The target is prevent-host-death protein from Actinomycetes, possibly a single domain of it.

Target sequence: MTARAFPFSDLIRKQTAVFPALADADVVLERRDAENLVLSRAERFEAKDAAVRLLARTVAIIAKSNRGLAEDVFAQELPWLTWLPEEGRVEAVAELLDQLIAGAATGLFTPFARDLIAWQHTAEIHARPELAHRLAGPFEEHDFTEVSRPLDGDDETA

Starting nanobody, numbered sequentially along the chain: QVQLVESGGGLVQPGGRLRLSCAASGFTGSNYSMQWYRQSPGTERELVAAISASGSYTDYGDSVKGRFTISRDNAKTTVYLEMNSLKPEDTATYYCSAGRHFRAYWGRGTQVTVSS

Folding the sequences together gives this model.
């Protein structure tokens, strides 16, 4: 869902533009040198929170009964997992599912959201073979081009 | 728990300079390289610079060679990206990354905007 965005200063200076936009959707407040903020009607926020908690608890119950099924279904919703090596894909699914289950228990989904984004970005790098070897395991010196740029001017032997 | 925190982004004019920092914490062991990537909306994440665990080897994306310098401090807990001669096409969110065991850890990113 795409929320309307306003500069943060509009919350102070142009309330007649910002507050009516809340009737239809959440509002994004953009800040110059900081994270964007979201302004939301309490009723809408609470409704979403309740739905998310119910859905997350439902997934947790399914995972307790049949972990393999829960992992398979969960993975189907994340098609970029196919870009990861098999070992990475198995780890990503297990970790993300565990984070979601932990969120259901605690009400805090920030660790899940952070790890989801991180795994997606990792998968995107793996989809590019020229970059993938830098992520495949412990980085070794020979995995980098030794095309250093000596900055002391000793590159000229003449 | 591994954390990477970027800082130093902002609005700057063409030809200007910025220095990005990435503070790393929570690593067990120290044999990992550090990288900077960047991404604009609608594009793929692009390698900007990488530095080996020892700091002895660096790599740069073609579009930034000669203008950007990656370094890390003696404690190897912070990596830097010195950006000179900035151009509008350098506008992007810059992400710090550290790689280990097929898994990358990522910071939240810091925005760099190059505009007059």
């Amino acid at each position: 869902m795409t929320a309307r965005a306003f500069p943060f200063s509009d919350l102070i200076r142009k309330q007649t533009a910002v507050f009516p936009a809340l009737a239809d959707a959440d509002v994004v407040l953009e800040r110059r040198d900081a994270e964007n903020l979201v302004l939301s009607r309490a009723e809408r926020f609470e409704a979403k929170d309740a739905a998310v908690r119910l859905l997350a608890r439902t997934v947790a119950i399914i995972a307790k009964s049949n972990r393999g099924l829960a992992e398979d279904v969960f993975a189907q919703e994340l098609p970029w997992l196919t870009w990861l090596p098999e070992e990475g894909r198995v780890e990503a699914v297990a970790e993300l599912l565990d984070q979601l289950i932990a969120g259901a228990a605690t009400g805090l989904f920030t660790p899940f959201a952070r790890d989801l984004i991180a795994w997606q970005h990792t998968a995107e790098i793996h989809a590019r073979p020229e970059l993938a070897h830098r992520l495949a395991g412990p980085f070794e010196e020979h995995d980098f081009t030794e095309v250093s740029r000596p900055l002391d001017g000793d590159d000229e032997t003449a | 728990q591994v954390q990477l925190v970027e800082s130093g982004g902002g609005l700057v004019q063409p030809g200007g300079r910025l220095r990005l920092s990435c503070a790393a914490s929570g690593f067990t062991g120290s044999n990992y390289s550090m990288q900077w990537y960047r991404q604009s909306p609608g594009t793929e994440r692009e390698l900007v610079a990488a530095i080996s665990a020892s700091g002895s080897y660096t790599d740069y994306g073609d579009s930034v060679k000669g203008r950007f310098t990656i370094s890390r401090d003696n404690a190897k807990t912070t990596v830097y990206l010195e950006m000179n001669s900035l151009k509008p096409e350098d506008t992007a969110t810059y992400y710090c990354s550290a790689g280990r065991h097929f898994r990358a850890y990522w910071g939240r990113g810091t925005q760099v905007t190059v505009s007059s």

Every structure here, and every gain, loss or tie, is computed rather than measured.

## Variant 1

S33F, D59Q and H101T together weaken the modelled interaction. In the parent, the starting nanobody, Ser33 rests against target Phe139, Asp59 forms a salt bridge with target Arg134, and His101 grazes the target. Crowding or lost charge could be responsible, but the variant has no reliable pose to check.

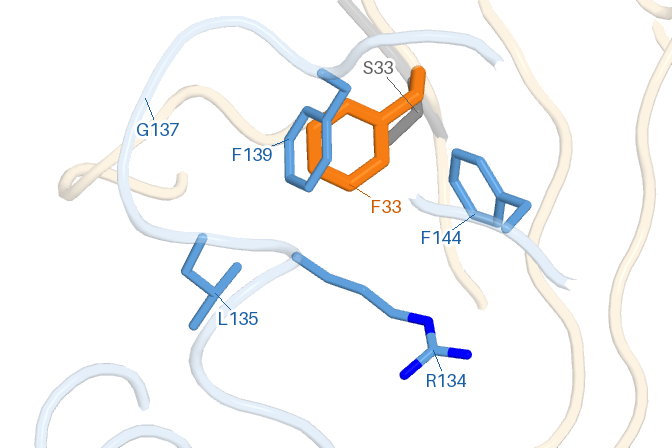
S33F on the parent's pose near target Arg134 and Phe139, with the old side chain gray, the new orange and target residues blue. In every panel, a dashed line is a polar contact in that particular model; some don't hold up in repeat predictions, and the text doesn't count them.

## Variant 2

With Y57T and H101K, the modelled interaction holds steady. CDR2 position 57 stops touching target Glu141, and CDR3 position 101 stays peripheral. The pose shifts and framework Arg108 loses its salt bridge to target Glu35, so neither lost contact looks essential.

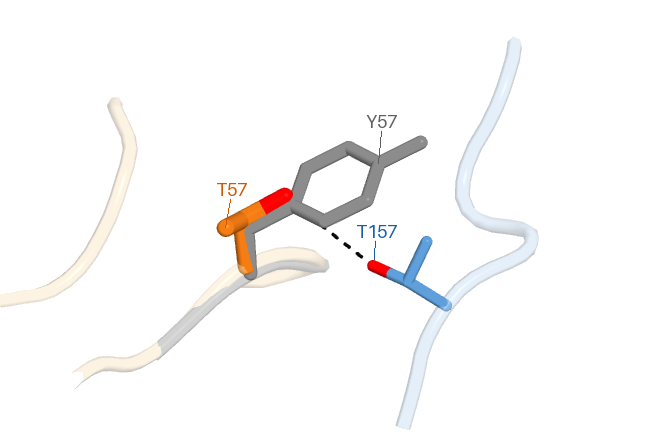
Y57T with target Thr157, the parent overlaid on the new pose.

## Variant 3

S56D and F102Y make the modelled interaction stronger, and this becomes the parent. In CDR3, Phe102 packs only on target Glu87. After a pose shift, Tyr102 also reaches target Pro85, Gly88, Glu91 and Trp119, hydrogen-bonds to Glu91 and makes a backbone hydrogen bond with His126. Since the binder's Asp56 has no steady contact, tyrosine is the likelier contributor.

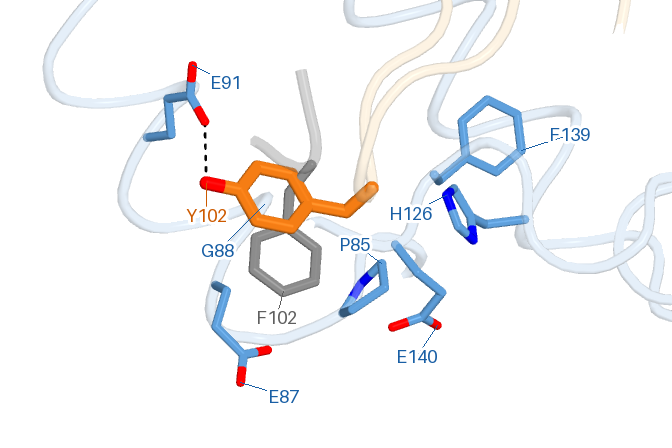
F102Y with target Pro85, Glu87, Gly88, Glu91 and His126.

## Variant 4

The modelled interaction gets weaker with F27L, D59S and R100T. CDR2 position 59 trades its salt bridge to target Arg134 for a hydrogen bond and packing on Phe144, plausibly a poor exchange. The backbone bond to target His126 also moves from binder residue 102 to 101, while positions 27 and 100 make little or no contact.

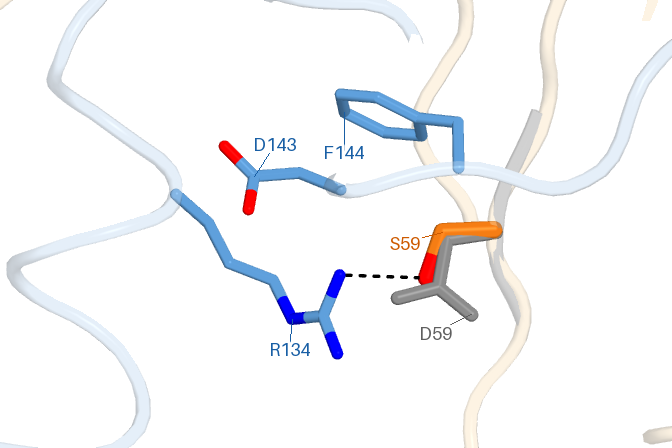
D59S with target Arg134 and Phe144, the parent overlaid on the new pose.

## Variant 5

Combining F27L, T28R and Y102N weakens the modelled interaction. Neither CDR1 position contacts the target steadily. The binder's Asn102 keeps the bond to target His126 and packing on Pro85, but loses Glu87, Gly88, Glu91 and Trp119, probably because it is too short. Framework Arg108 also ends up near target Arg114, a possible repulsion.

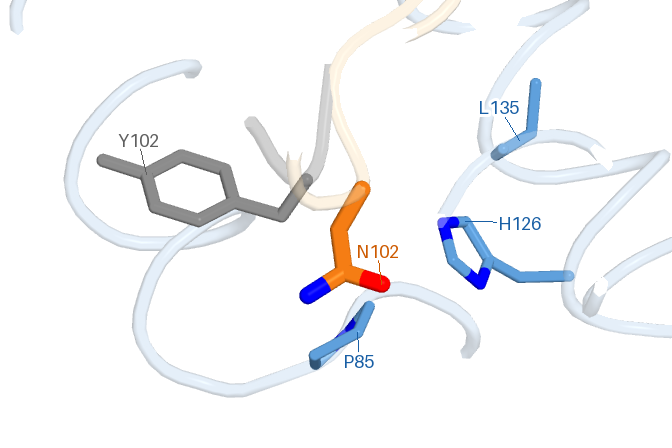
Y102N with target Pro85 and His126, the parent overlaid on the new pose.

## Variant 6

Y102T with R103K gives a weaker modelled interaction. The binder's Thr102 touches only target Gly88. Next door, the parent's Arg103 bridges target Glu91 and Glu95, whereas lysine keeps Glu95 and the packing on Trp119. Arginine's broad charged group may span these acids better, though either swap could explain the loss.

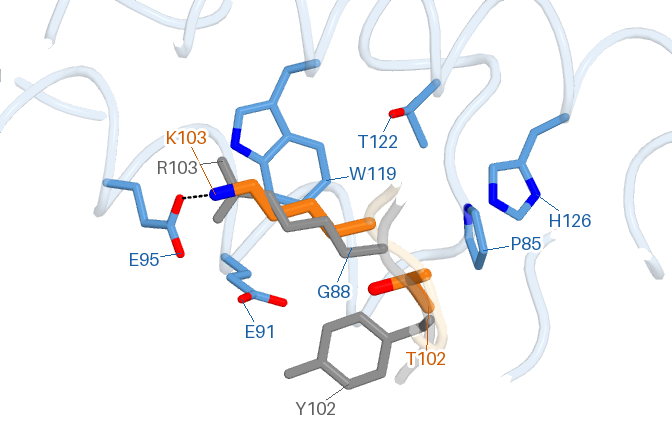
Y102T and R103K with target Gly88, Glu91, Glu95 and Trp119, the parent overlaid on the new pose.

## Variant 7

After F27M and G99I, the modelled interaction is weaker. Ile99 in CDR3 adds packing on target Leu135, and binder position 27 still has no steady contact. The contacts don't explain this one, although either swap might disturb the loops.

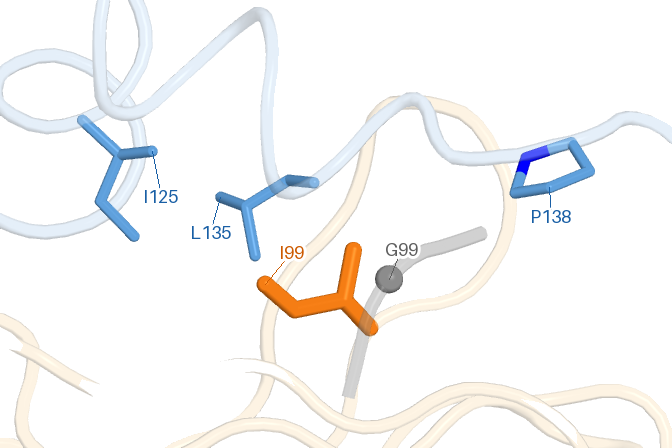
G99I with target Ile125, Leu135 and Pro138.

## Variant 8

Y102R and A104I leave the modelled interaction about level. The binder's Arg102 covers less surface than tyrosine and loses the bond to target His126, but its long, positive side chain forms a salt bridge with Glu91. Ile104 in CDR3 packs on target Thr122 without alanine's backbone bond, while CDR2 gains packing on target Pro138 and Phe139. Gains and losses may cancel.

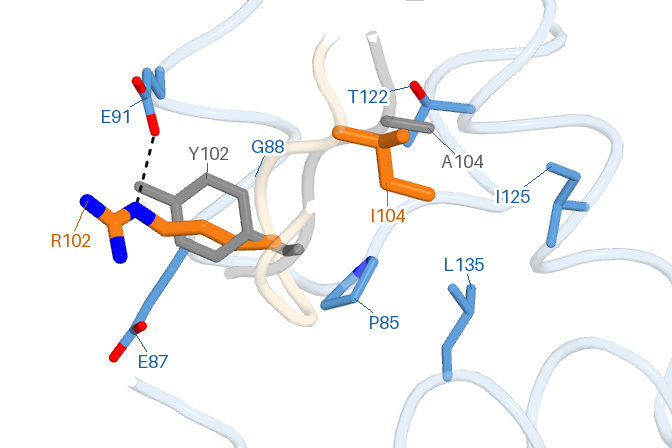
Y102R and A104I with target Glu91, Thr122 and Ile125.

## Variant 9

The modelled interaction barely changes with G29D and Y102W. The binder's Trp102 loses target Trp119 but keeps packing on Pro85, Glu87 and Gly88 and the bonds to Glu91 and His126, suggesting that another large ring fits. CDR1 position 29 makes no steady contact.

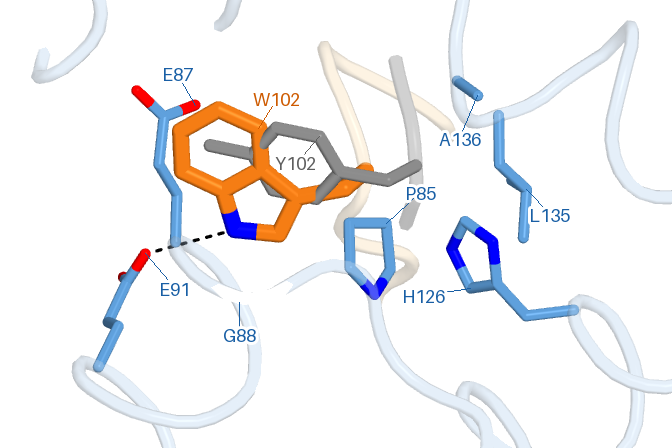
Y102W with target Pro85, Glu87, Gly88, Glu91 and His126.

## Variant 10

Y57K, R100K and A104I strengthen the modelled interaction, giving a new parent. Neither lysine contacts the target steadily. The binder's Ile104 keeps alanine's packing and backbone bond at target Thr122 and extends to Ile125 and Phe139, hydrophobic partners that suit it. That is a plausible source of the gain, but the same swap is part of a tie in variant 8, so context seems to matter.

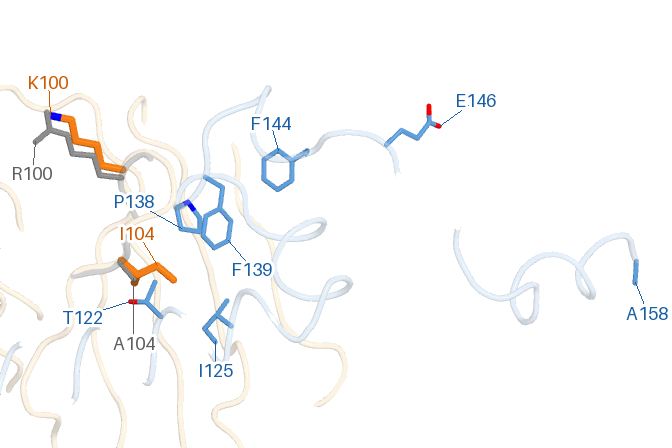
A104I and R100K with target Thr122, Ile125 and Phe139.

## Variant 11

With D59Y and H101Y, the modelled interaction weakens. Asp59 only brushes target Arg134 in this parent, while tyrosine packs on it and hydrogen-bonds to it. Binder position 101 stays marginal, moving from target Phe139 and Asp143 to Glu87. The added contacts don't account for a loss, though removing the negative charge might.

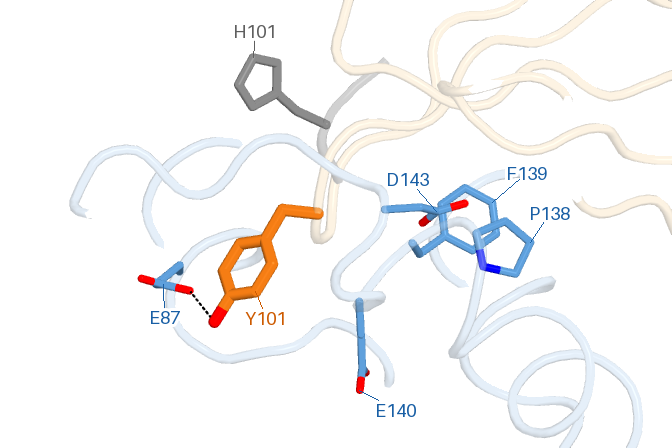
H101Y with target Glu87, Phe139 and Asp143.

## Variant 12

H101Y, Y102Q and I104G produce a weaker modelled interaction. The binder's Gln102 touches only target Gly88, and Gly104 keeps the backbone bond to target Thr122 but none of isoleucine's packing. The binder's Tyr101 takes over the bond to target His126 and packs on His126 and Ala136, apparently too little compensation.

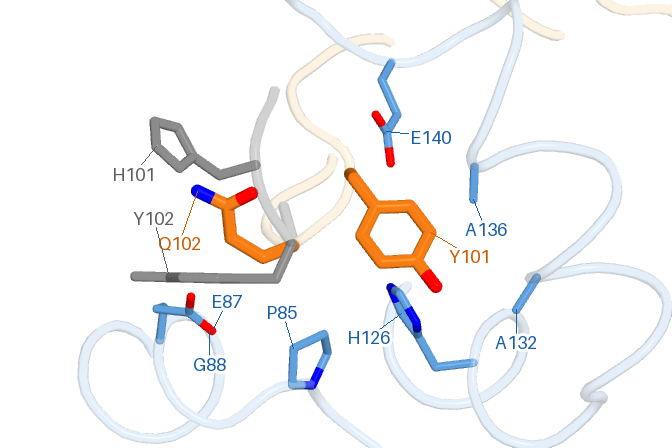
Y102Q and H101Y with target Gly88, His126 and Ala136.

## Variant 13

The modelled interaction gets stronger with S30P, A53G and G99A, and all three carry forward. Pro30 in CDR1 and Gly53 in CDR2 have no steady contacts, and Ala99 in CDR3 just grazes target Leu135. Contacts explain little here. The pose shifts, and since proline and glycine affect backbone freedom, loop shape may be involved.

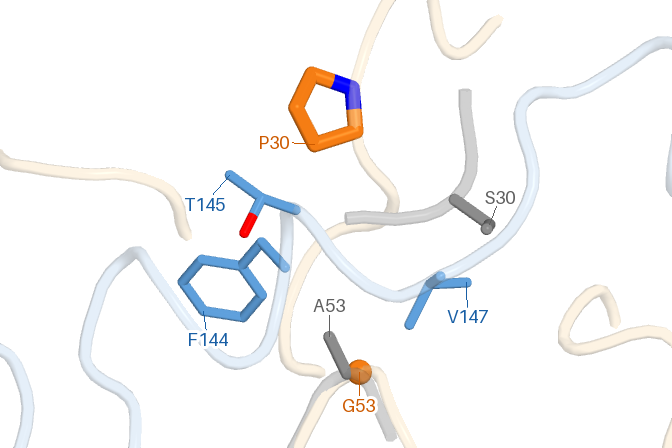
A53G and S30P with target Phe144, Thr145 and Val147, the parent overlaid on the new pose.

## Variant 14

N31D, K57S and Y102W have little net effect on the modelled interaction. The binder's Trp102 loses the hydrogen bond to target Glu91 but retains tyrosine's packing and adds Trp119, perhaps an even trade. Binder position 31 has no steady contact, and 57 still skims target Phe139.

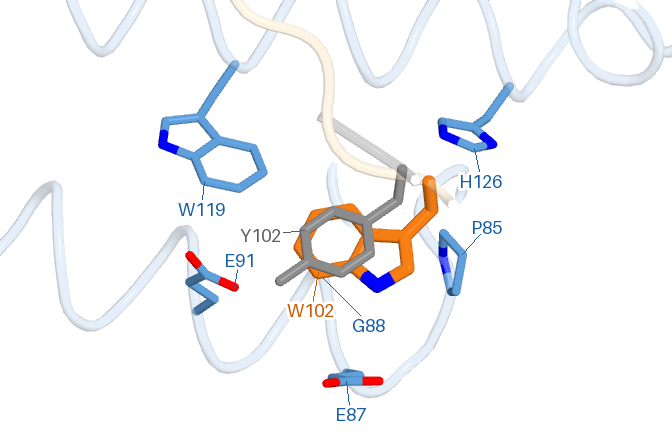
Y102W with target Pro85, Glu91, Trp119 and His126.

## Variant 15

G29F, K57T and Y102F leave the modelled interaction essentially unchanged. The binder's Phe102 cannot hydrogen-bond to target Glu91 through its side chain, yet covers the same patch plus Trp119, so the hydroxyl seems dispensable in this setting. Thr57 in CDR2 packs on target Phe139, while Phe29 in CDR1 finds no steady partner.

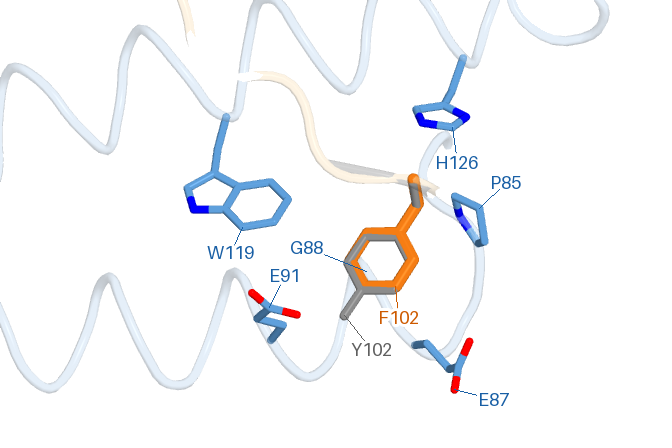
Y102F with target Pro85, Glu91, Trp119 and His126.

## What the predictions favor

Variant 13 is the best design, carrying S30P, A53G, S56D, Y57K, G99A, R100K, F102Y and A104I. Its modelled interaction is far stronger than the starting nanobody's, though the interface is predicted with only moderate confidence.

Final sequence: QVQLVESGGGLVQPGGRLRLSCAASGFTGPNYSMQWYRQSPGTERELVAAISGSGDKTDYGDSVKGRFTISRDNAKTTVYLEMNSLKPEDTATYYCSAAKHYRIYWGRGTQVTVSS

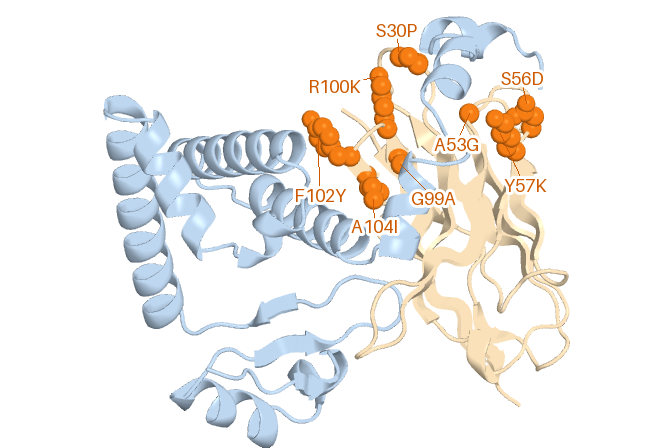
The final complex, with the target pale blue, the binder pale orange and changed side chains as orange spheres.

In CDR3, the predictions favor a large side chain at 102, preferably aromatic, against the target's helical patch at Glu87, Gly88 and Glu91. They favor arginine at 103 for target Glu91 and Glu95, and isoleucine at 104 for target Thr122, Ile125 and Leu135. In CDR2, they favor aspartate at 59 opposite target Arg134.

The framework supplies contacts that no swap tests. Its Tyr37, Arg45 and Trp106 sit along the target helix bearing His121 and Ile125, its Leu47 packs on target Leu131, and its Glu44 pairs with target Arg128. The binder's small Ser33, Ala50 and Ser52 accommodate target Phe139.

The predictions argue against smaller polar residues at binder position 102, glycine at 104, isoleucine at 99, and replacing the binder's Asp59 or Phe27. Each of these is seen only alongside other swaps, so treat the individual preferences as inferences.